# Interface mutations in a minibinder against a Loktanella DUF6314 domain-containing protein

Target sequence: MAETKWTQGRSRDDFLGDWVLTRRIEDRHAGQAGLFEGTAQFVADGDSGAIYDESGLLHIGSAAPLKAERRYLYDFSGGMITIRFADGRDFIQFNPASVHQAVHACDPDAYRAHHDFSRWPQWHAVWTVTGPRKDYTMRTMWQRR

Starting minibinder sequence: MEKERKAIIRFIKFLLSIPEFDIFEAPLPTEELADLFQKLYKEKVKAIENDPYYKIDELKVRRVKHKDSPGLHSVSMKLKPKPKN

Backbone model:
Amino acid sequence: MAETKWTQGRSRDDFLGDWVLTRRIEDRHAGQAGLFEGTAQFVADGDSGAIYDESGLLHIGSAAPLKAERRYLYDFSGGMITIRFADGRDFIQFNPASVHQAVHACDPDAYRAHHDFSRWPQWHAVWTVTGPRKDYTMRTMWQRR
Amino acid sequence: MEKERKAIIRFIKFLLSIPEFDIFEAPLPTEELADLFQKLYKEKVKAIENDPYYKIDELKVRRVKHKDSPGLHSVSMKLKPKPKN
């Protein structure tokens, strides 16, 4: 029986396909919290990339949920994972083999990211963003289907 | 009405502070609340137009009539950093 524990070195193909996710959002700039529940898909984009689409329901406080979506462009070349906004601007870059928090400056904002693949195919990330109009932390957990 | 007004203000604050989400359905229960949402959203957009660090890259606000959500809106705002000095 093959064991699927992943500790380092995720490849693009390991991400492809369908995921279920939850995301907890602590928005310190606006003083509120959110919960996102939905699904996501990685679709191959060339030899080293993937298009990431997520959609689901976003709960902010006690208000009725909002339907929300996000698209990112992933690039797995060079032993790094680079996440870009849908328009191609860099967002987050990290070494998937590192257990340490990655720090990425994209003036005027600073991005801090920690990813944990140790329980693959369940994985989670903590993204912290600070800037003149941003102060939030997102904690996301992904699992297959 | 005061609870709903506060909820609308929270939505607008969220959209302005975490621009990574596109909100494509914002179900508001009445036309009056939908009108308030549009007014407050436009006021907050104006405040960003003079921001020294960010510019609006994409702005969408559309009221959509739907039998299950009479005040439904499709909204998104994407902020992009201004070029470095």
């Amino acid at each position: 029986m093959a064991e699927t524990k992943w500790t380092q070195g995720r490849s693009r193909d390991d991400f492809l396909g369908d995921w279920v996710l939850t995301r907890r959002i602590e928005d310190r700039h606006a003083g509120q919290a959110g919960l996102f529940e939905g699904t996501a898909q990685f679709v191959a984009d060339g030899d080293s990339g993937a298009i990431y689409d997520e959609s689901g329901l976003l709960h902010i406080g006690s208000a009725a949920p909002l339907k929300a979506e996000r698209r990112y462009l992933y690039d797995f070349s060079g032993g790094m994972i680079t996440i870009r906004f849908a328009d191609g601007r860099d967002f987050i870059q990290f070494n998937p083999a590192s257990v340490h928090q990655a720090v990425h400056a994209c003036d005027p904002d600073a991005y801090r990211a920690h990813h944990d693949f140790s329980r693959w195919p369940q994985w989670h990330a903590v993204w912290t963003v600070t800037g003149p109009r941003k102060d939030y932390t997102m904690r996301t957990m992904w699992q297959r289907r | 009405m005061e609870k709903e007004r506060k909820a609308i203000i929270r939505f607008i604050k969220f959209l302005l502070s975490i621009p990574e989400f596109d909100i494509f359905e914002a179900p508001l229960p009445t036309e009056e609340l939908a009108d308030l949402f549009q007014k407050l959203y436009k006021e907050k957009v104006k405040a960003i137009e003079n921001d020294p660090y960010y510019k609006i890259d994409e702005l969408k606000v559309r009221r959509v009539k739907h039998k299950d959500s009479p005040g439904l809106h499709s909204v998104s705002m994407k902020l992009k950093p201004k070029p470095k000095n």

The site on the DUF6314 protein lay mostly on β-strands. It included the hydrophobic target residues I25, F36, L58, I60 and L66, the largely charged stretch K67 to R71, and loops bearing H29, D109 and R133. All structures and binding outcomes were computed, and none was measured. Mutated positions refer to the binder, and each step began from the best design so far.

## The central loop and the binder strands

Step 1 combined E to Q at position 20 with D to E at position 51. The starting design could not be placed reliably on the target, so its contacts were unknown. The variant was predicted to bind more avidly and was carried forward. Q20 only grazed target R70 and E51 made no lasting contact, leaving the gain unexplained.

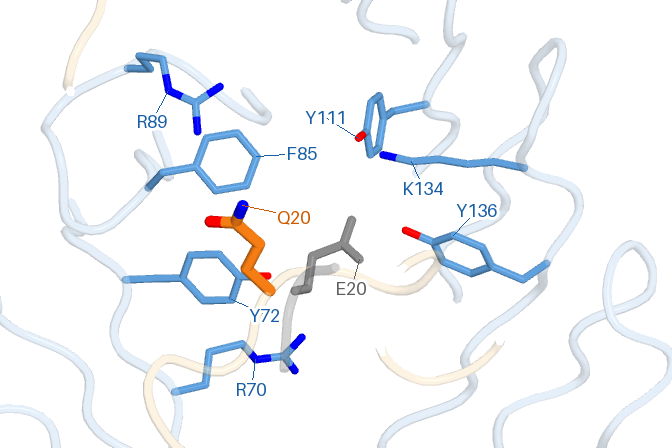
E to Q at position 20 near target R70, Y72 and Y136, with the old side chain gray, the new one orange and target residues blue. Each close-up shows one of several predicted models, with close polar atoms joined by dashes; the discussion ignores those that don't recur across predictions.

Step 2 changed S to W at position 74 in strand 3, where serine had no stable target contact. The variant was a far stronger predicted binder and was kept. W74 rested against target K67, suggesting that the broad indole reached a surface serine could not.

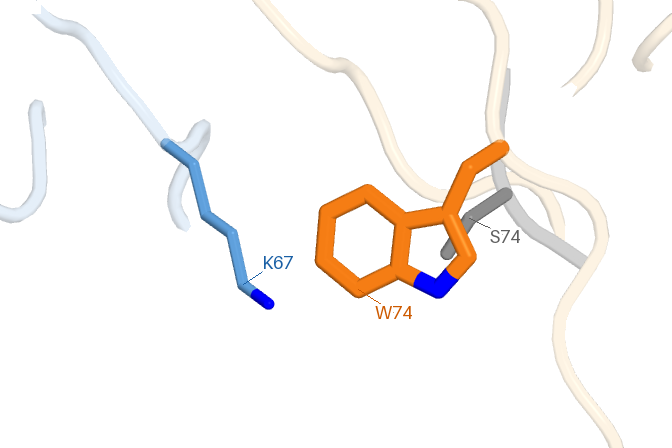
S to W at position 74, beside target K67.

Step 3 changed F to W at position 14, I to V at position 18 and K to Y at position 80. F14 had contacted target I25, D27, Q32, A33 and I60, I18 had touched I25, and K80 had grazed D87. Predicted affinity fell relative to the best design so far. W14 hydrogen-bonded to target D27, V18 traded I25 for Y136, and Y80 skimmed A86, but no mutation could be singled out.

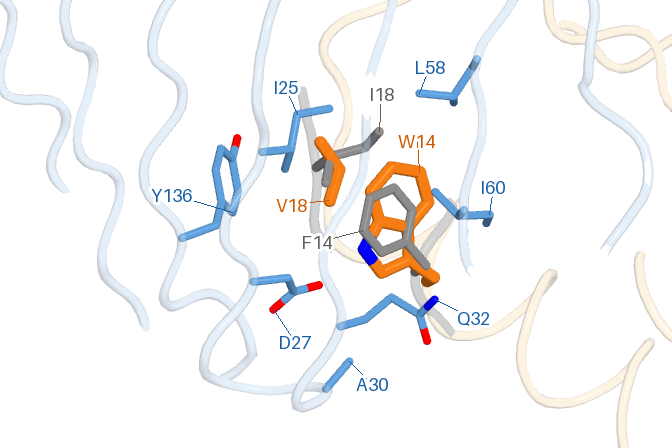
F to W at position 14 and I to V at position 18, with target I25, D27, I60 and Y136.

Step 4 changed F to V at position 24 in strand 1, where the ring had lain against target L58, L66 and A68. The computed verdict was greatly improved binding, and the mutation was retained. V24 touched only L66, but binder R10, S17 and P19 gained contacts with target Q32, H29 and R70, respectively. Less bulk may have let the binder seat better.

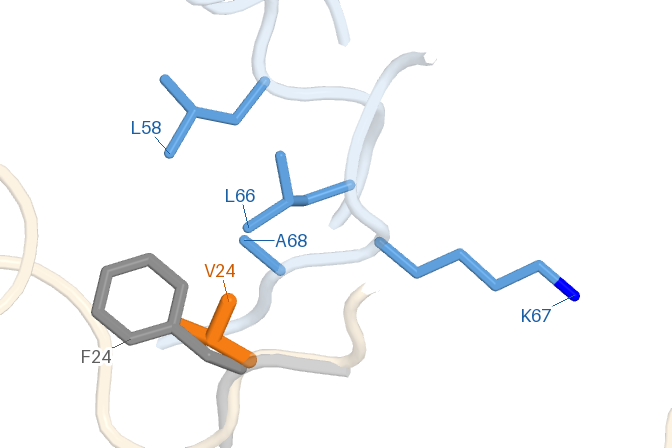
F to V at position 24, with target L58, L66 and A68.

Step 5 changed K to Y at position 80 alone, replacing a strand 3 lysine now salt-bridged to target D87. The variant was expected to bind less avidly than the best design so far. Y80 found no stable partner and helix 1 lost packing against target H29 and A30, so the charge pair may have steadied the binder.

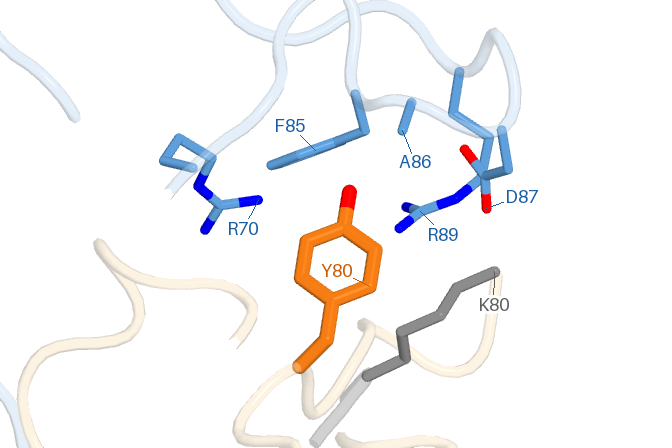
K to Y at position 80, near target A86, D87 and R89.

## Helix 1 and the adjoining loop

Step 6 changed S to H at position 17, where serine had hydrogen-bonded to target D27 and touched H29. The variant was a weaker predicted binder. H17 still met H29 but lost the hydrogen bond, which probably suited a small hydroxyl better.

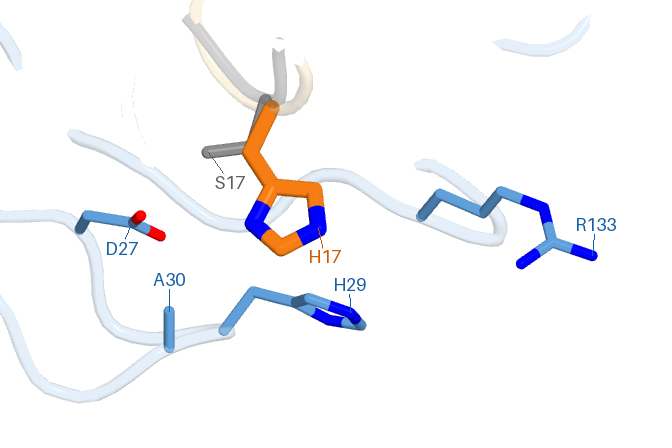
S to H at position 17, with target D27 and H29.

Step 7 changed F to Y at position 14, whose ring had nestled among target I25, D27, Q32, A33, G34 and I60. Modelled affinity fell. Y14 kept only D27, Q32 and I60, suggesting that the added hydroxyl fitted this partly hydrophobic patch poorly.

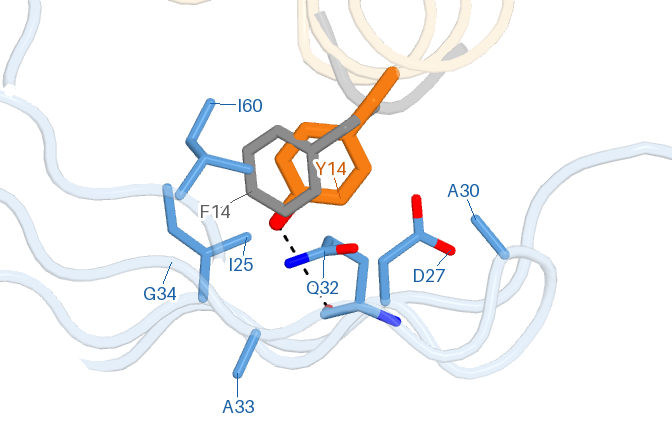
F to Y at position 14, with target I25, D27, Q32 and I60.

Step 8 paired I to F at position 18 with D to Q at position 22. I18 had touched target I25, D27 and Y136, while D22 had hydrogen-bonded to the E69 and R71 backbones and formed a salt bridge with R70. The computed verdict was sharply reduced binding. Q22 kept the hydrogen bonds but lost the salt bridge, and F18 lost contact with target D27. Lost charge, added bulk or both could have been responsible.

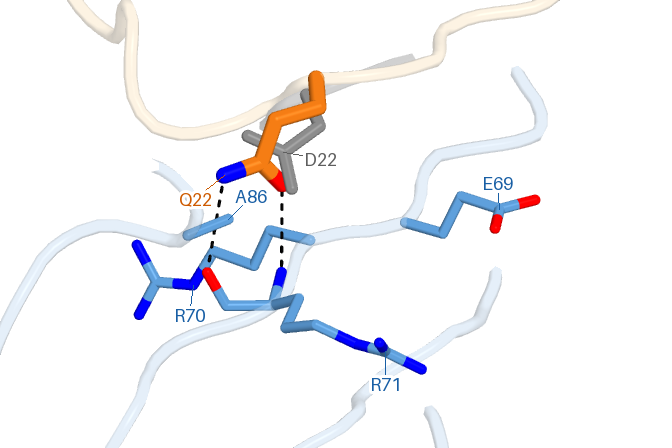
D to Q at position 22, with target E69, R70 and R71.

Step 9 changed Q to G at position 20 and V to L at position 24. Q20 had touched target R23 and M138 and hydrogen-bonded to E54, R70 and Y72, while V24 had touched L66. The variant was predicted to bind less avidly. G20 only brushed target R70 and Y72, and L24 met A68 instead of L66. The missing polar network and renewed bulk were both plausible causes.

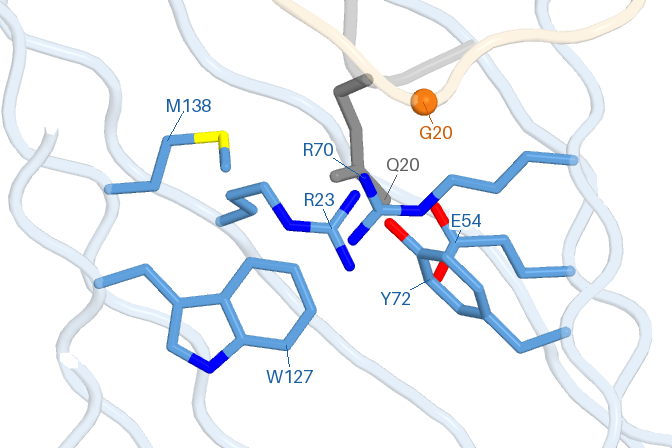
Q to G at position 20, with target R23, E54, R70 and Y72.

Step 10 changed F to I at position 21 and E to Q at position 51, both in loops. F21 had contacted target F36, L58, A68 and E69, and E51 had formed a salt bridge with R133. The variant was a far weaker predicted binder. The binder shifted, with I21 against target M138 and the Q51 backbone hydrogen-bonded to R89. Either mutation may have released an anchor.

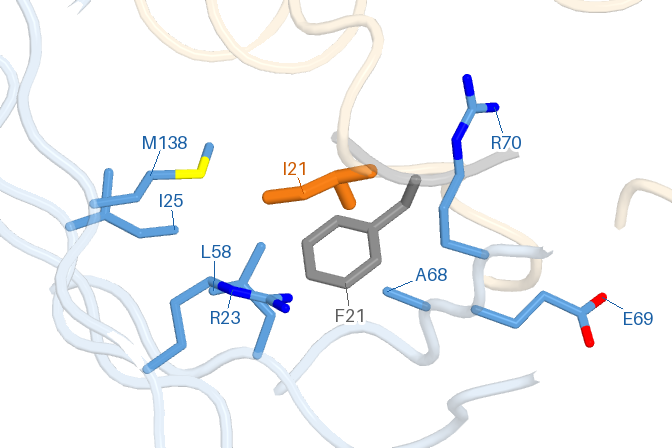
F to I at position 21, with target L58, A68 and M138.

Step 11 changed F to M at positions 14 and 21, and Y to F at position 53. The phenylalanines had occupied the patches around target I25 and F36, respectively, and Y53 had touched P132. Predicted affinity stayed about level, and the variant was not adopted. M14 contacted only target Q32, M21 still reached F36 and A68, and F53 added P108. New contacts, including binder L15 with target I60, may have offset the losses.

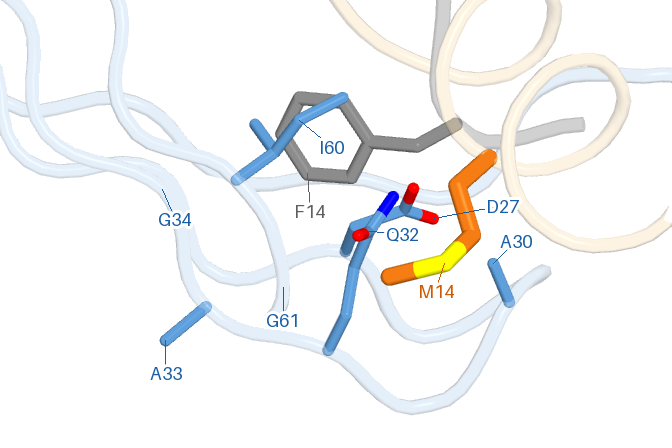
F to M at position 14, with target D27, Q32 and I60.

Step 12 changed F to I at position 11, K to D at position 13 and Q to E at position 20. F11 had touched target I60, A63 and L66, K13 had engaged H29 and A30, and Q20 had hydrogen-bonded to E54, R70 and Y72. The computed verdict was improved binding, and all three were carried forward. I11 and D13 made less contact, whereas E20 formed a salt bridge with target R70 and hydrogen bonds to Y72 and Y136. That pairing may have helped, but it was not isolated, and the reverse mutation had accompanied a gain in step 1.

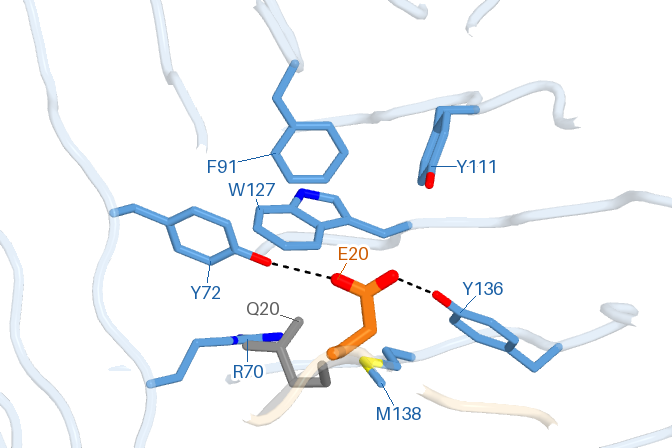
Q to E at position 20, with target R70, Y72, Y136 and M138.

## The strand 1 pairing and its surroundings

Step 13 changed F to E at position 21, E to V at position 25 and A to W at position 26. F21 had contacted target F36, L58 and A68, E25 had paired with the K67 backbone, and A26 had touched L66. The variant was expected to bind far less avidly than the best design so far. V25 and W26 preserved their contacts, while E21 left the hydrophobic patch for a salt bridge with target R70, probably a poor exchange.

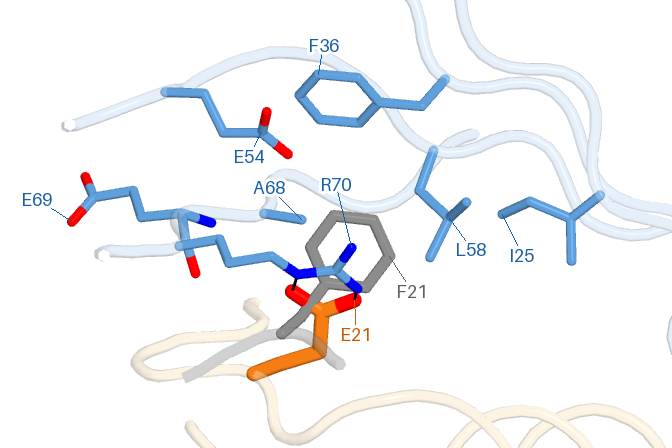
F to E at position 21, with target F36, L58, A68 and R70.

Step 14 changed R to W at position 10 and F to V at position 21. R10 had hydrogen-bonded to target Q32, and F21 had covered F36, L58 and A68. The variant was a weaker predicted binder. W10 kept the backbone hydrogen bond to Q32 but not the side-chain one. V21 merely grazed target E69 and R70, apparently too short to fill the patch.

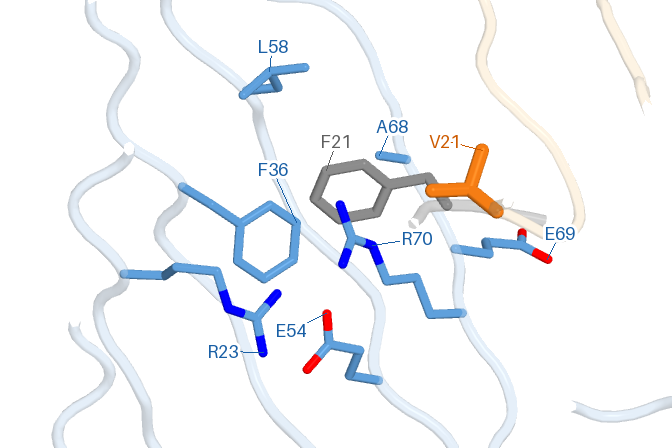
F to V at position 21, with target F36, L58, E69 and R70.

Step 15 changed S to R at position 76, a strand 3 site without a stable target partner. Modelled affinity stayed roughly level, and serine was retained. R76 likewise made no lasting contact, which probably explained the indifference.

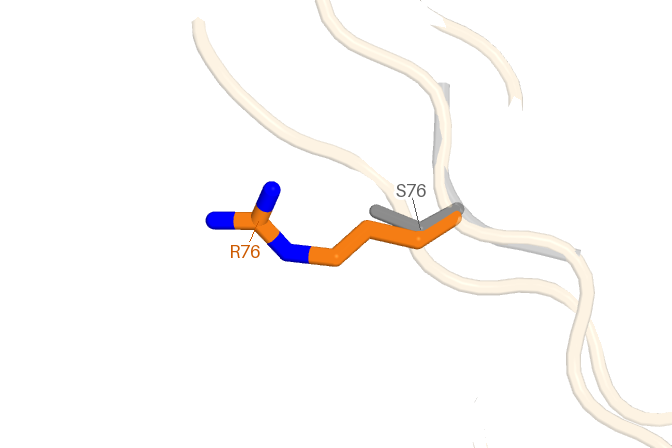
S to R at position 76, with no target residue near enough to be drawn.

Step 16 changed I to V at position 23, which had lain against target E69 and paired with its backbone. The computed verdict was essentially unchanged binding, and isoleucine stayed. V23 kept both interactions, so the extra methyl group appeared dispensable.

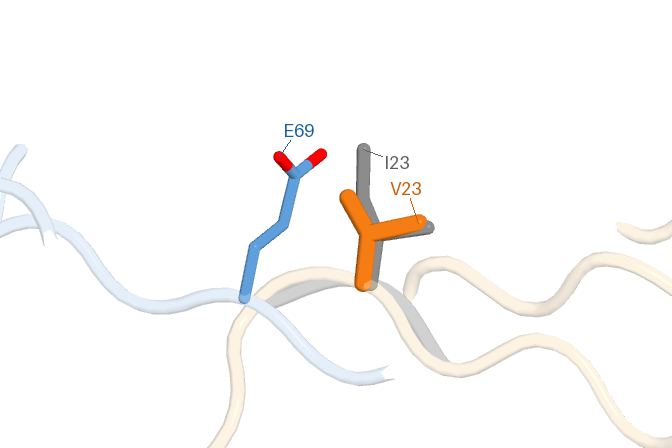
I to V at position 23, beside target E69.

Step 17 changed L to M at position 15, E to N at position 20 and Y to M at position 54. L15 had touched target L66, E20 had engaged R70, Y72, Y136 and M138, and Y54 had contacted P108, D109 and R133. Predicted affinity fell. M15 still met L66, but N20 only skimmed R70 and M54 disengaged, forfeiting a hydrogen bond to target D109. Either loss could have accounted for the decline.

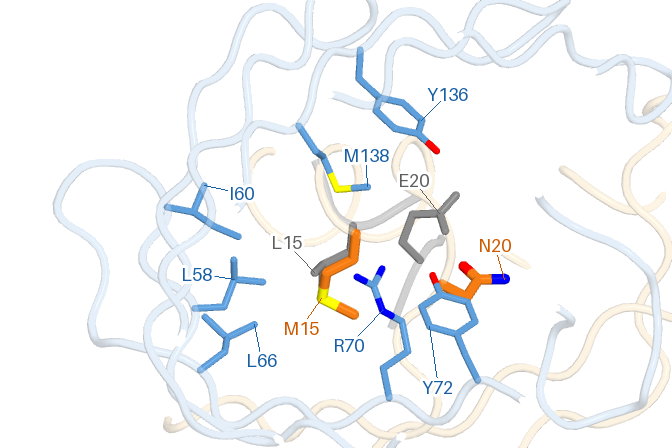
E to N at position 20 and L to M at position 15, with target L66, R70, Y72 and Y136.

Step 18 changed F to L at position 21, D to E at position 22 and E to I at position 25. F21 had covered target F36, L58 and A68, D22 had contacted E69 through R71, and E25 had paired with K67. The computed verdict was reduced binding. Strand pairing survived, but L21 left the hydrophobic patch and E22 lost target R70 and R71, suggesting that backbone pairing could not replace side-chain fit.

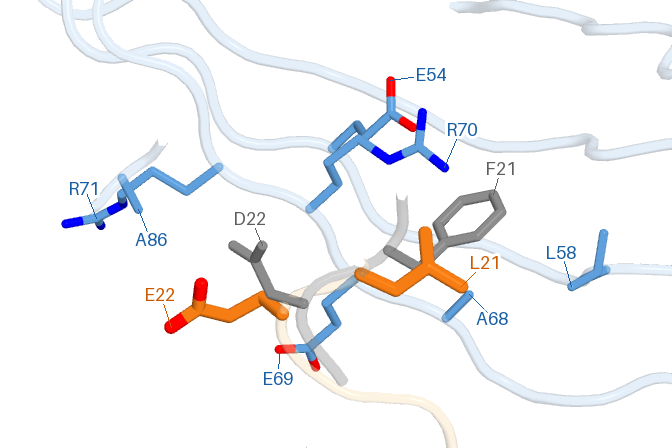
F to L at position 21 and D to E at position 22, with target L58, A68, E69 and R70.

## The whole interface

The best design overall came from step 12 and was predicted to bind far better than the start, with a confidently modelled interface. It carried the new residues I11, D13, V24, E51 and W74, while position 20 had returned to glutamate.

Final minibinder sequence: MEKERKAIIRIIDFLLSIPEFDIVEAPLPTEELADLFQKLYKEKVKAIENEPYYKIDELKVRRVKHKDSPGLHWVSMKLKPKPKN

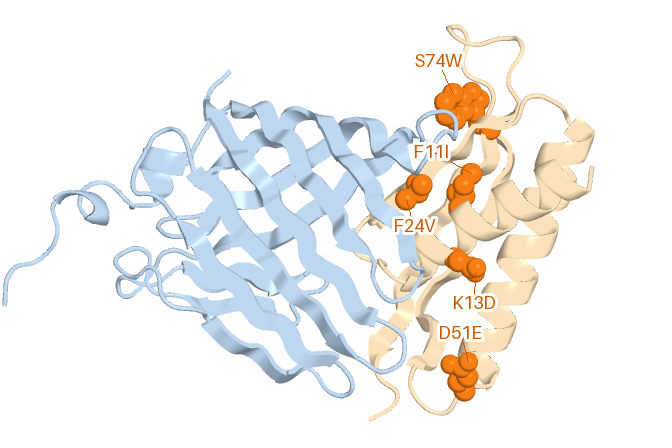
The final complex, with the target pale blue, the binder pale orange and side chains that differ from the start as orange spheres.

The predictions favored phenylalanine at binder position 14, against target I25 and I60, and at position 21, against target F36, L58 and A68, although methionines were tolerated in one combination. They favored a binder strand paired with target K67 and E69, with a compact valine at position 24, and a tryptophan at position 74 reaching K67. The preferred design placed binder S17 against target D27, acidic E20 and D22 beside target R70, and E51 and Y54 against target R133 and D109, respectively.

The predictions argued most directly against tyrosine at binder positions 14 and 80, histidine at 17 and phenylalanine at 24. Branched aliphatic or acidic residues at position 21, glycine or asparagine at 20, and glutamine or glutamate at 22 also appeared best avoided, though each was tested only alongside other mutations.